# Mutating a minibinder against tRNA-specific adenosine deaminase

The target is tRNA-specific adenosine deaminase from Pseudomonadota.

Target sequence: MSSFQFTKEDENFMRRAIELASYAEQEGEVPVGAILIQNKETIAEGWNCSIRNHDPTAHAEIETLRKAGRSLKNYRLPNATLYVTLEPCLMCTGAILHSRVKRVVYATSGLKFRPDGIVLSLFANNIHHLRVENGLLKDECQNQLQTFFKERRKKDKV

Starting binder sequence: QPFDADEFVDKGKFLTDKDKENMRKKLIKYYKLMRKEGYSEKQIAEYYDQVMQLYNDIMADYRNN

In silico complex, binder last:
């Protein structure tokens, strides 16, 4: 497919993920937010907190999946959609695959190419019928990342 | 044509013919991107070997669970 079509519900859920990303940004974290939806209901929400929690694994996706598993009392999250503002890295891709979610929607691949960020795209439609779609609110999420790293560079130069 | 995507696709133990074609296209696409970013053919080949091994390990786990 050369492009993906998204519903208004998809947009609303991604806008919530962007808001969650802003919580991470307010705490000095890379602004990444994620939300898990099942049967049109929010099951869990998460955002980057690796620095605050002193936990290199505390990415938005991992936090969201952990909360969802506790809420549903199941490590498998079938028939769920994960919305995340940034393309999942290698670690989060593994977690997503283990979670058995049906669909992943991410907004942007970030500001520059990173090979470890392409693993989910390489596996899309080849594992357990996982749907991977992208581009939903891409410009807003890219601008959010751009602003964050621009402000970080200013602080590093002071 | 120095890059042979089928070398890596054929290592996929659980790929159907449709999955192989999809994977081939993606490997060629990302090969071009990685070359443009300055990765050597050797670096890309080593990476693709690791990716295919990861794929096989995950798919074996899926079949057991």
């Amino acid at each position: 497919m050369s492009s993906f079509q998204f519903t208004k519900e998809d947009e609303n859920f991604m806008r919530r993920a962007i808001e969650l990303a802003s919580y991470a940004e307010q705490e000095g974290e890379v602004p990444v937010g994620a939300i898990l939806i099942q049967n049109k209901e929010t099951i869990a929400e998460g955002w980057n907190c690796s620095i605050r929690n002193h936990d290199p694994t505390a990415h938005a996706e991992i936090e969201t999946l952990r909360k969802a598993g506790r809420s549903l009392k199941n490590y498998r999250l079938p028939n769920a959609t994960l919305y995340v503002t940034l393309e999942p890295c290698l670690m989060c891709t593994g977690a997503i695959l283990h979670s058995r979610v049906k669909r992943v929607v991410y907004a942007t691949s970030g500001l520059k190419f990173r090979p470890d960020g392409i693993v989910l795209s390489l596996f899309a439609n080849n594992i357990h019928h996982l749907r991977v779609e992208n581009g939903l609110l891409k410009d807003e999420c890219q601008n959010q990342l751009q602003t964050f790293f621009k402000e970080r560079r200013k602080k590093d130069k002071v | 044509q120095p890059f042979d995507a089928d070398e890596f696709v054929d290592k996929g133990k659980f790929l159907t013919d449709k999955d192989k074609e999809n994977m081939r296209k993606k490997l060629i696409k990302y090969y071009k991107l990685m070359r443009k970013e300055g990765y050597s053919e050797k670096q890309i080949a080593e990476y693709y070997d690791q990716v295919m091994q990861l794929y096989n390990d995950i798919m074996a786990d899926y079949r057991n669970n």

Every structure and binding outcome here is computed, and none is measured.

## Round 1

Applied to the starting binder, D to H at position 19 is predicted to be neutral for binding. Either side chain rests against target N126 from the binder's second helix, which suggests that this contact does not need a negative charge. Elsewhere, binder D61 gains a salt bridge to target R100 and binder Y30 leaves target S121. The starting design remains the parent.

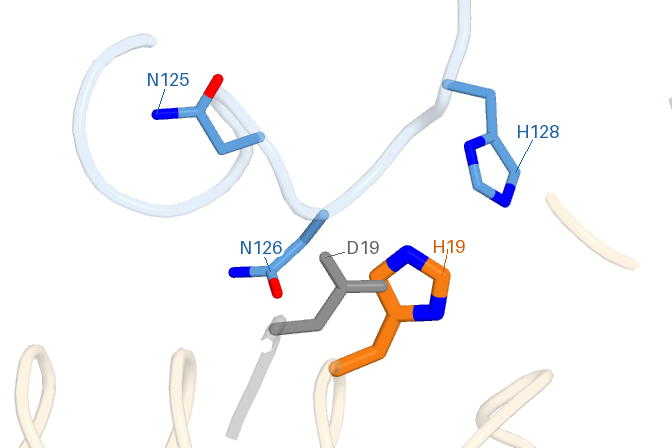
D to H at position 19, with the old side chain in gray, the new one in orange, and target N125, N126 and H128 in blue. Only one of the repeated predictions is pictured each time, with dashes for its possible hydrogen bonds; some don't hold up in repeat predictions, and the text doesn't count them.

## Round 2

It would seem that Y to H at position 47, together with R to K at position 63, leaves predicted affinity higher. Both sit in helix 3, but position 63 has no lasting contact with the target. The smaller H47 keeps tyrosine's hydrogen bond to the backbone of target P115 and gives up its contact with target I118.

Binder Y30 now bonds to that backbone too, while binder L27 reaches target L122 and binder L54 reaches target G94. A smaller ring may let its neighbors settle against the target, though the mutations are not separated. Both pass into the new parent.

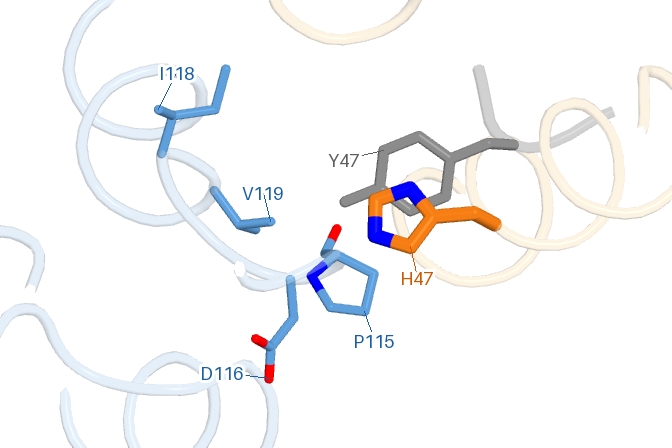
Y to H at position 47, beside target P115, D116, I118 and V119.

## Round 3

Y to P at position 62 likely makes a much looser binder than the parent, according to the prediction. Binder Y62, late in helix 3, hydrogen-bonds to the backbone of target L97 and lies against target L97, R100, I127 and H129. The variant cannot be placed reliably on the target. Proline lacks both the aromatic ring and the hydroxyl, and it may also distort the helix. The parent is kept.

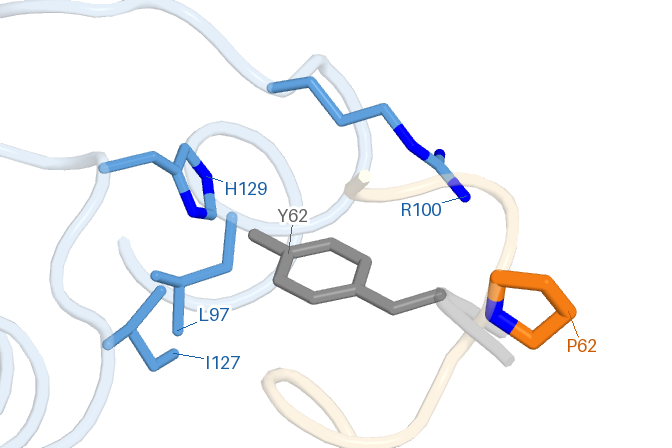
Y to P at position 62, overlaid on the parent's pose, with target L97, R100, I127 and H129.

## Round 4

When K to Y at position 13 and D to E at position 61 are modeled, the complex is destabilized. Position 13 lies in a binder loop and has no steady target contact in either form. In helix 3, D61 hydrogen-bonds to target Y75 and H98 and forms a salt bridge with target R100, whereas E61 retains only the bond to H98.

The charge is unchanged, so glutamate's extra methylene may put the carboxylate out of register, although position 13 could contribute. Binder L33, M34 and E37 also lose target F113. Neither mutation is kept.

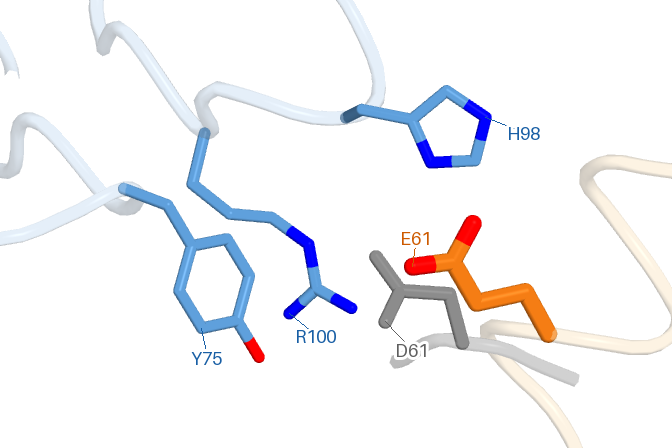
D to E at position 61, with target Y75, H98 and R100.

## Round 5

The variant with L to I at position 54 and N to I at position 65 seems, as modeled, to bind less strongly than the parent. From helix 3, L54 fits against target L90, G94 and F123, while the terminal N65 bonds through its backbone to target R76.

No dependable arrangement emerges for the variant, so its contacts cannot show which mutation matters. Isoleucine branches closer to the backbone than leucine and may fit the surface around target G94 less well. The parent stands.

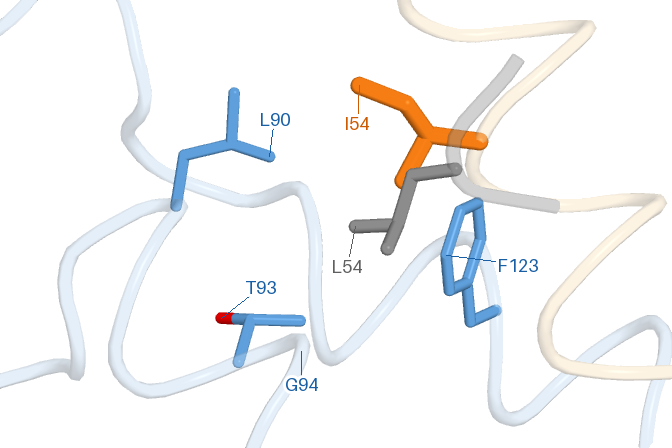
L to I at position 54, overlaid on the parent's pose, with target L90, T93, G94 and F123.

## Round 6

Applied together, K to E at position 26, Y to M at position 39, V to I at position 51 and I to Q at position 58 are predicted to be highly detrimental to binding. In the parent, K26 grazes target S121 and the loop residue Y39 leans on target F113 and P115. Along helix 3, V51 meets target V119 and F123, and I58 meets target L97 and H98.

The variant's position on the target is uncertain. A polar glutamine facing target L97 is one plausible cost, but so are the reversed charge, the lost ring and the added bulk at position 51. All are dropped.

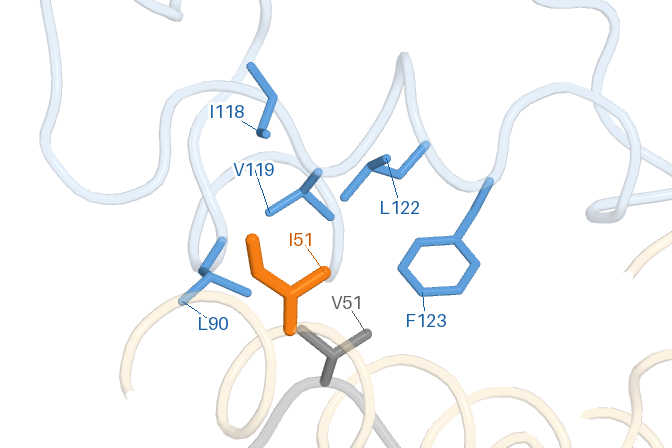
V to I at position 51, among target L90, I118, V119, L122 and F123.

## Round 7

Combining L to Y at position 27, Y to M at position 30, H to F at position 47 and D to Q at position 61 would seem to leave computed affinity far lower. Binder Y30 and H47 both hydrogen-bond to the backbone of target P115, which methionine and phenylalanine side chains cannot do. Glutamine lacks the charge that pairs binder D61 with target R100, and tyrosine adds bulk where binder L27 meets target L122.

No convincing complex is found, perhaps because polar anchors go at both ends of the interface. The parent is unchanged.

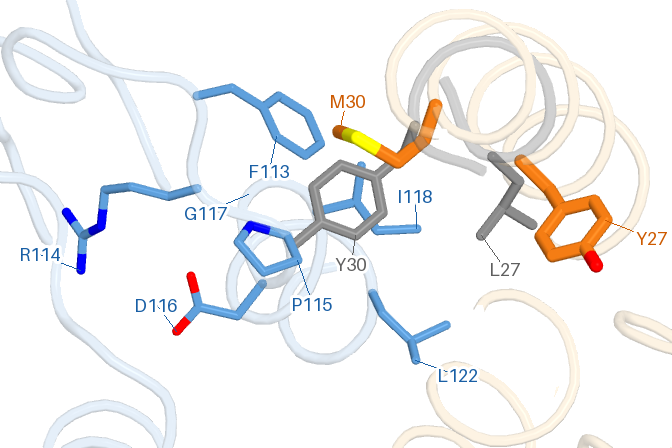
Y to M at position 30 and L to Y at position 27, near target F113, P115, I118 and L122.

## Round 8

K to Y at position 26 with L to Y at position 54 is expected to make the binder much looser than the parent. Binder K26 only brushes target S121, but L54 sits against target L90, G94 and F123. A large ring with a polar tip may crowd that largely nonpolar patch. This remains an inference, since the variant has no trustworthy placement and position 26 changes too. Both mutations are discarded.

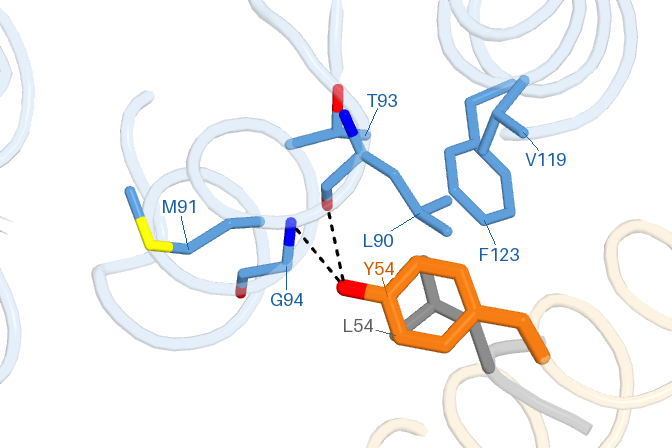
L to Y at position 54, with target L90, T93, G94 and F123 among the surrounding residues.

## Round 9

When D to N at position 10, L to M at position 15, L to M at position 27 and E to V at position 37 are modeled, the complex is stabilized. Positions 10 and 15, in helix 1 and the following loop, make no persistent target contact. In helix 2, M27 touches target L122 more lightly than leucine does, while V37 keeps the contact with target F113.

Valine may suit that aromatic ring better than a charged glutamate. Binder Y30 and V51 also pick up target L122, although Y30 loses its bond to target P115. No single mutation can take the credit, and all four enter the new parent.

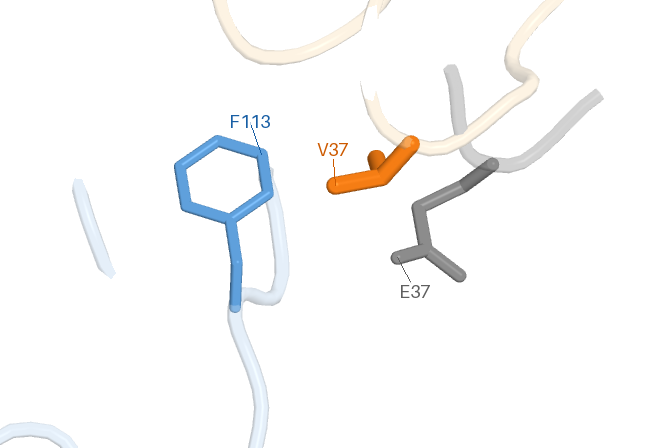
E to V at position 37, next to target F113.

## Round 10

It seems from the prediction that the variant with Y to F at position 55 and D to G at position 61 binds far less strongly than the parent. Binder Y55 lies against target F123, a contact that phenylalanine could in principle preserve. Glycine, however, removes the side chain that bonds to target H98 and pairs with target R100, and it tends to weaken helices.

Position 61 is the likelier cause, but there is no well-defined complex in which to check. The parent is retained.

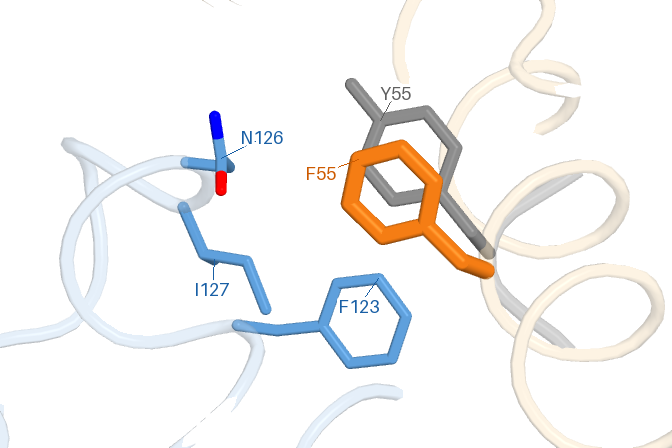
Y to F at position 55, with target F123, N126 and I127.

## Round 11

In this binder, L to T at position 54, D to S at position 61, Y to Q at position 62 and N to M at position 65 are together predicted to be very detrimental to binding. Threonine offers less nonpolar surface to target G94 and F123, serine cannot form the salt bridge with target R100, and glutamine has no ring to lay against target L97 and I127.

Binder N65 holds target R76 through its backbone, so its side chain may matter less. The variant finds no clear binding position, the possible causes cannot be separated, and nothing is carried forward.

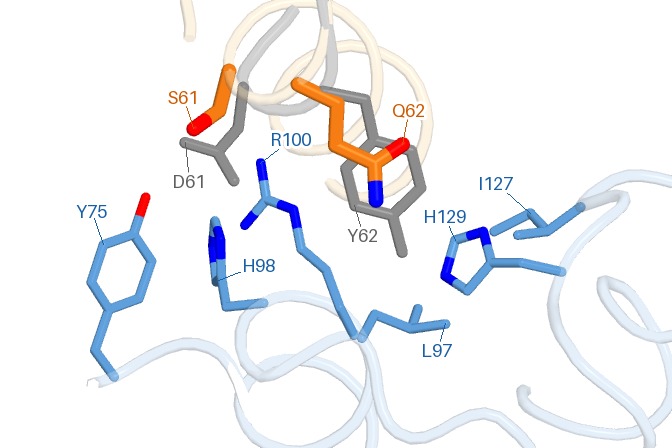
Y to Q at position 62 and D to S at position 61, overlaid on the parent's pose, near target L97, H98, R100 and I127.

## Round 12

It would seem that Y to L at position 62 plus N to Y at position 65 leaves modeled affinity much lower. Leucine is comfortable in a helix, but it cannot reproduce the bond from binder Y62 to the backbone of target L97, or present a flat ring to target R100.

The variant does not dock convincingly. This hints that position 62 needs more than helix compatibility, though the new bulk near target R76 could also be responsible. The parent stays.

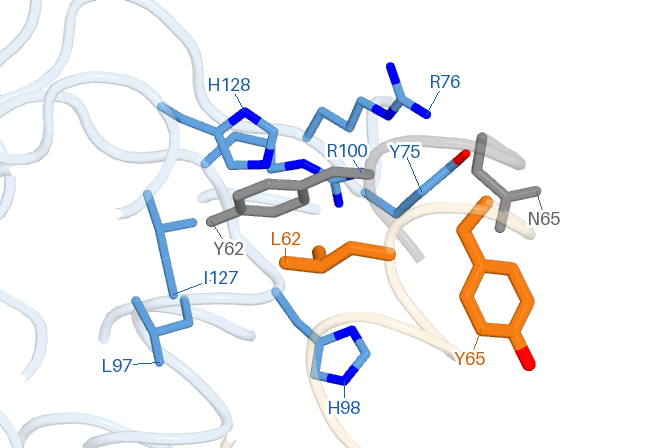
Y to L at position 62 and N to Y at position 65, near target R76, L97, R100 and I127.

## Round 13

K to D at position 26 with Y to V at position 30 likely gives a looser binder than the parent, as computed. Both helix 2 side chains become shorter. D26 still touches target L122 but loses lysine's hydrogen bond to the backbone of target S121, and V30 keeps target I118 while losing L122.

Binder M23 and V51 also let go of target F123, which suggests a poorer fit along this hydrophobic stretch. Neither mutation is adopted.

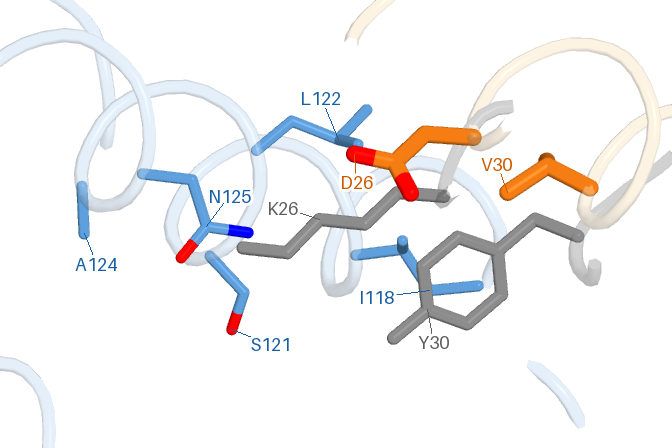
K to D at position 26 and Y to V at position 30, with target I118, S121, L122, A124 and N125.

## Round 14

When Y to P at position 62 is modeled on the current parent, the complex is greatly destabilized. Binder Y62 still bonds to the backbone of target L97 and covers target R100 and I127, and as in round 3 the proline variant has no reliable placement. The mutations acquired since then apparently do not compensate for losing tyrosine or disturbing the helix. The parent keeps Y62.

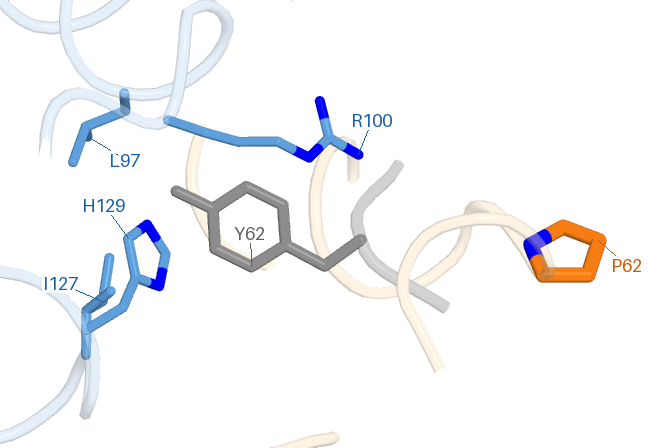
Y to P at position 62, laid onto the current parent's pose, with target L97, R100, I127 and H129.

## Round 15

The variant carrying H to Y at position 47 and Y to A at position 55 seems, in the prediction, to bind less strongly than the parent. Y47 preserves the bond to the backbone of target P115 and adds contacts with target I118 and V119, while A55 still touches target F123.

The contacts alone do not explain the decline. Alanine presumably buries less surface, and a preference for histidine at position 47 would agree with round 2, but neither round isolates that exchange. The pair is set aside.

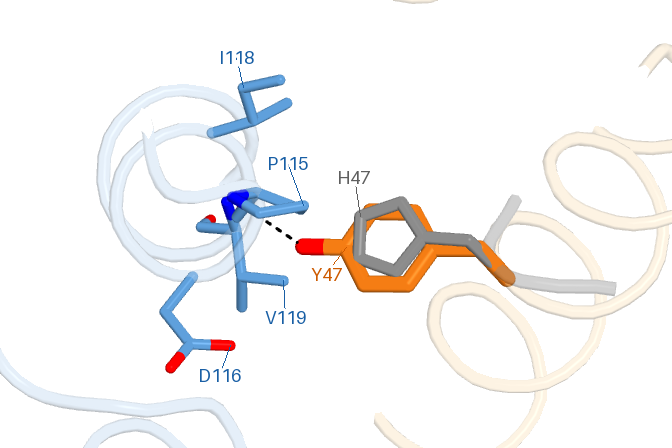
H to Y at position 47, beside target P115, D116, I118 and V119.

## Round 16

Applied to this binder, Q to K at position 50 is predicted to be highly beneficial for binding. From helix 3, glutamine only skims target L90, whereas lysine packs against it. No salt bridge appears, so lysine's long hydrocarbon stem may be the useful part.

Contacts with the target's loop also rearrange. Binder Y39 gains a hydrogen bond to the backbone of target R114, binder H47 gains one to the backbone of target I118, and binder M34 trades target F113 for L111. These indirect changes may supply much of the gain. The variant becomes the parent.

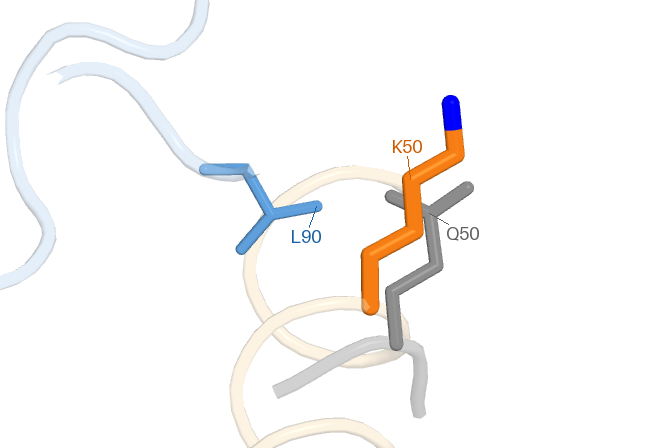
Q to K at position 50, next to target L90.

## Round 17

It would seem that H to N at position 47 leaves predicted affinity far lower. In this parent, H47 rests on target D116 and bonds to the backbone of target I118. Asparagine makes only glancing contact with target P115 and D116.

Binder Y39 loses its bond to target R114, and binder M34 returns from target L111 to F113, undoing much of the round 16 rearrangement. Asparagine can form hydrogen bonds, but it may lack the reach and ring surface that histidine and tyrosine offer here. H47 is retained.

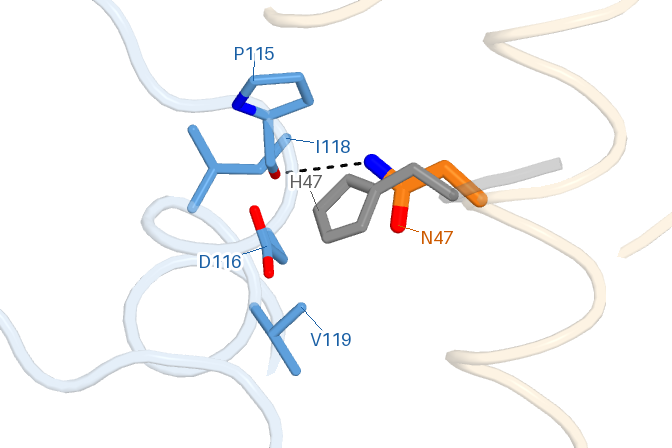
H to N at position 47, beside target P115, D116, I118 and V119.

## Round 18

Y to I at position 30 with I to V at position 58 is expected to make a far looser binder than the parent. I30 keeps target I118 and exchanges target S121 for L122, while the shorter V58 holds target L97 but no longer reaches H98. Binder M34 also loses target L111, and binder Y55 loses its packing against target N126.

Both replacements are smaller and may fill the interface less completely, though these modest shifts only partly explain so large a drop. Neither is kept.

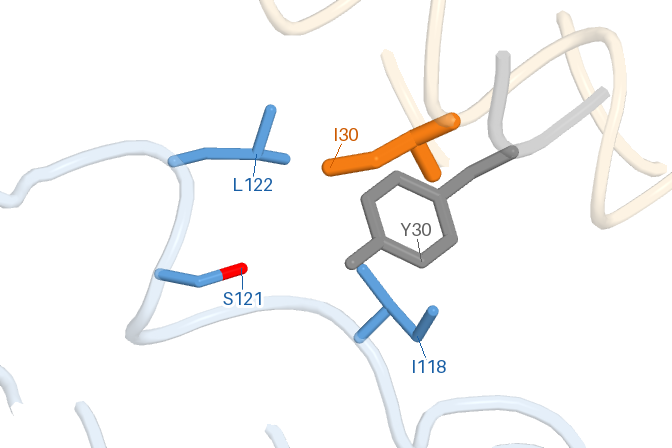
Y to I at position 30, with target I118, S121 and L122.

## The final design and what the target wants

The best design overall comes from round 16: QPFDADEFVNKGKFMTDKDKENMRKKMIKYYKLMRKVGYSEKQIAEHYDKVMQLYNDIMADYKNN

It carries D to N at position 10, L to M at positions 15 and 27, E to V at position 37, Y to H at position 47, Q to K at position 50 and R to K at position 63. It is predicted to bind far better than the starting design, and its interface is modeled with confidence.

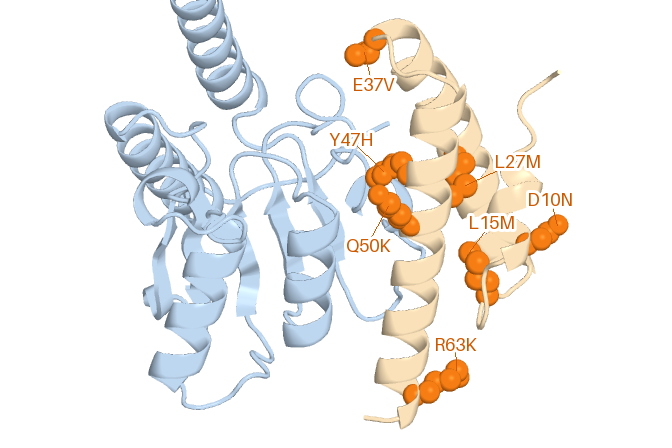
The whole final complex, with the target in pale blue, the binder in pale orange and the side chains that differ from the start as orange spheres.

The predictions favor a hydrophobic center, in which binder M23, V51, L54, Y55 and I58 cover target L90, G94, L97, L122 and F123, and binder Y30 lies against target I118. Beside it, they favor lysine at position 50, reaching target L90, and histidine at position 47, bonding to the target's loop backbone. Single mutations support both choices. The same loop meets nonpolar side chains at binder positions 33, 34 and 37 and a hydrogen bond from binder Y39.

At the end of helix 3, the predictions favor a short acidic residue at position 61 to pair with target R100, and tyrosine at position 62 to pack against target L97 and bond to its backbone.

They disfavor proline at position 62 and asparagine at position 47. With less certainty, because these mutations come in combinations, they also disfavor lengthening or neutralizing D61, reshaping L54, replacing K26, and shrinking Y30, Y55, I58 or Y62 on the binder.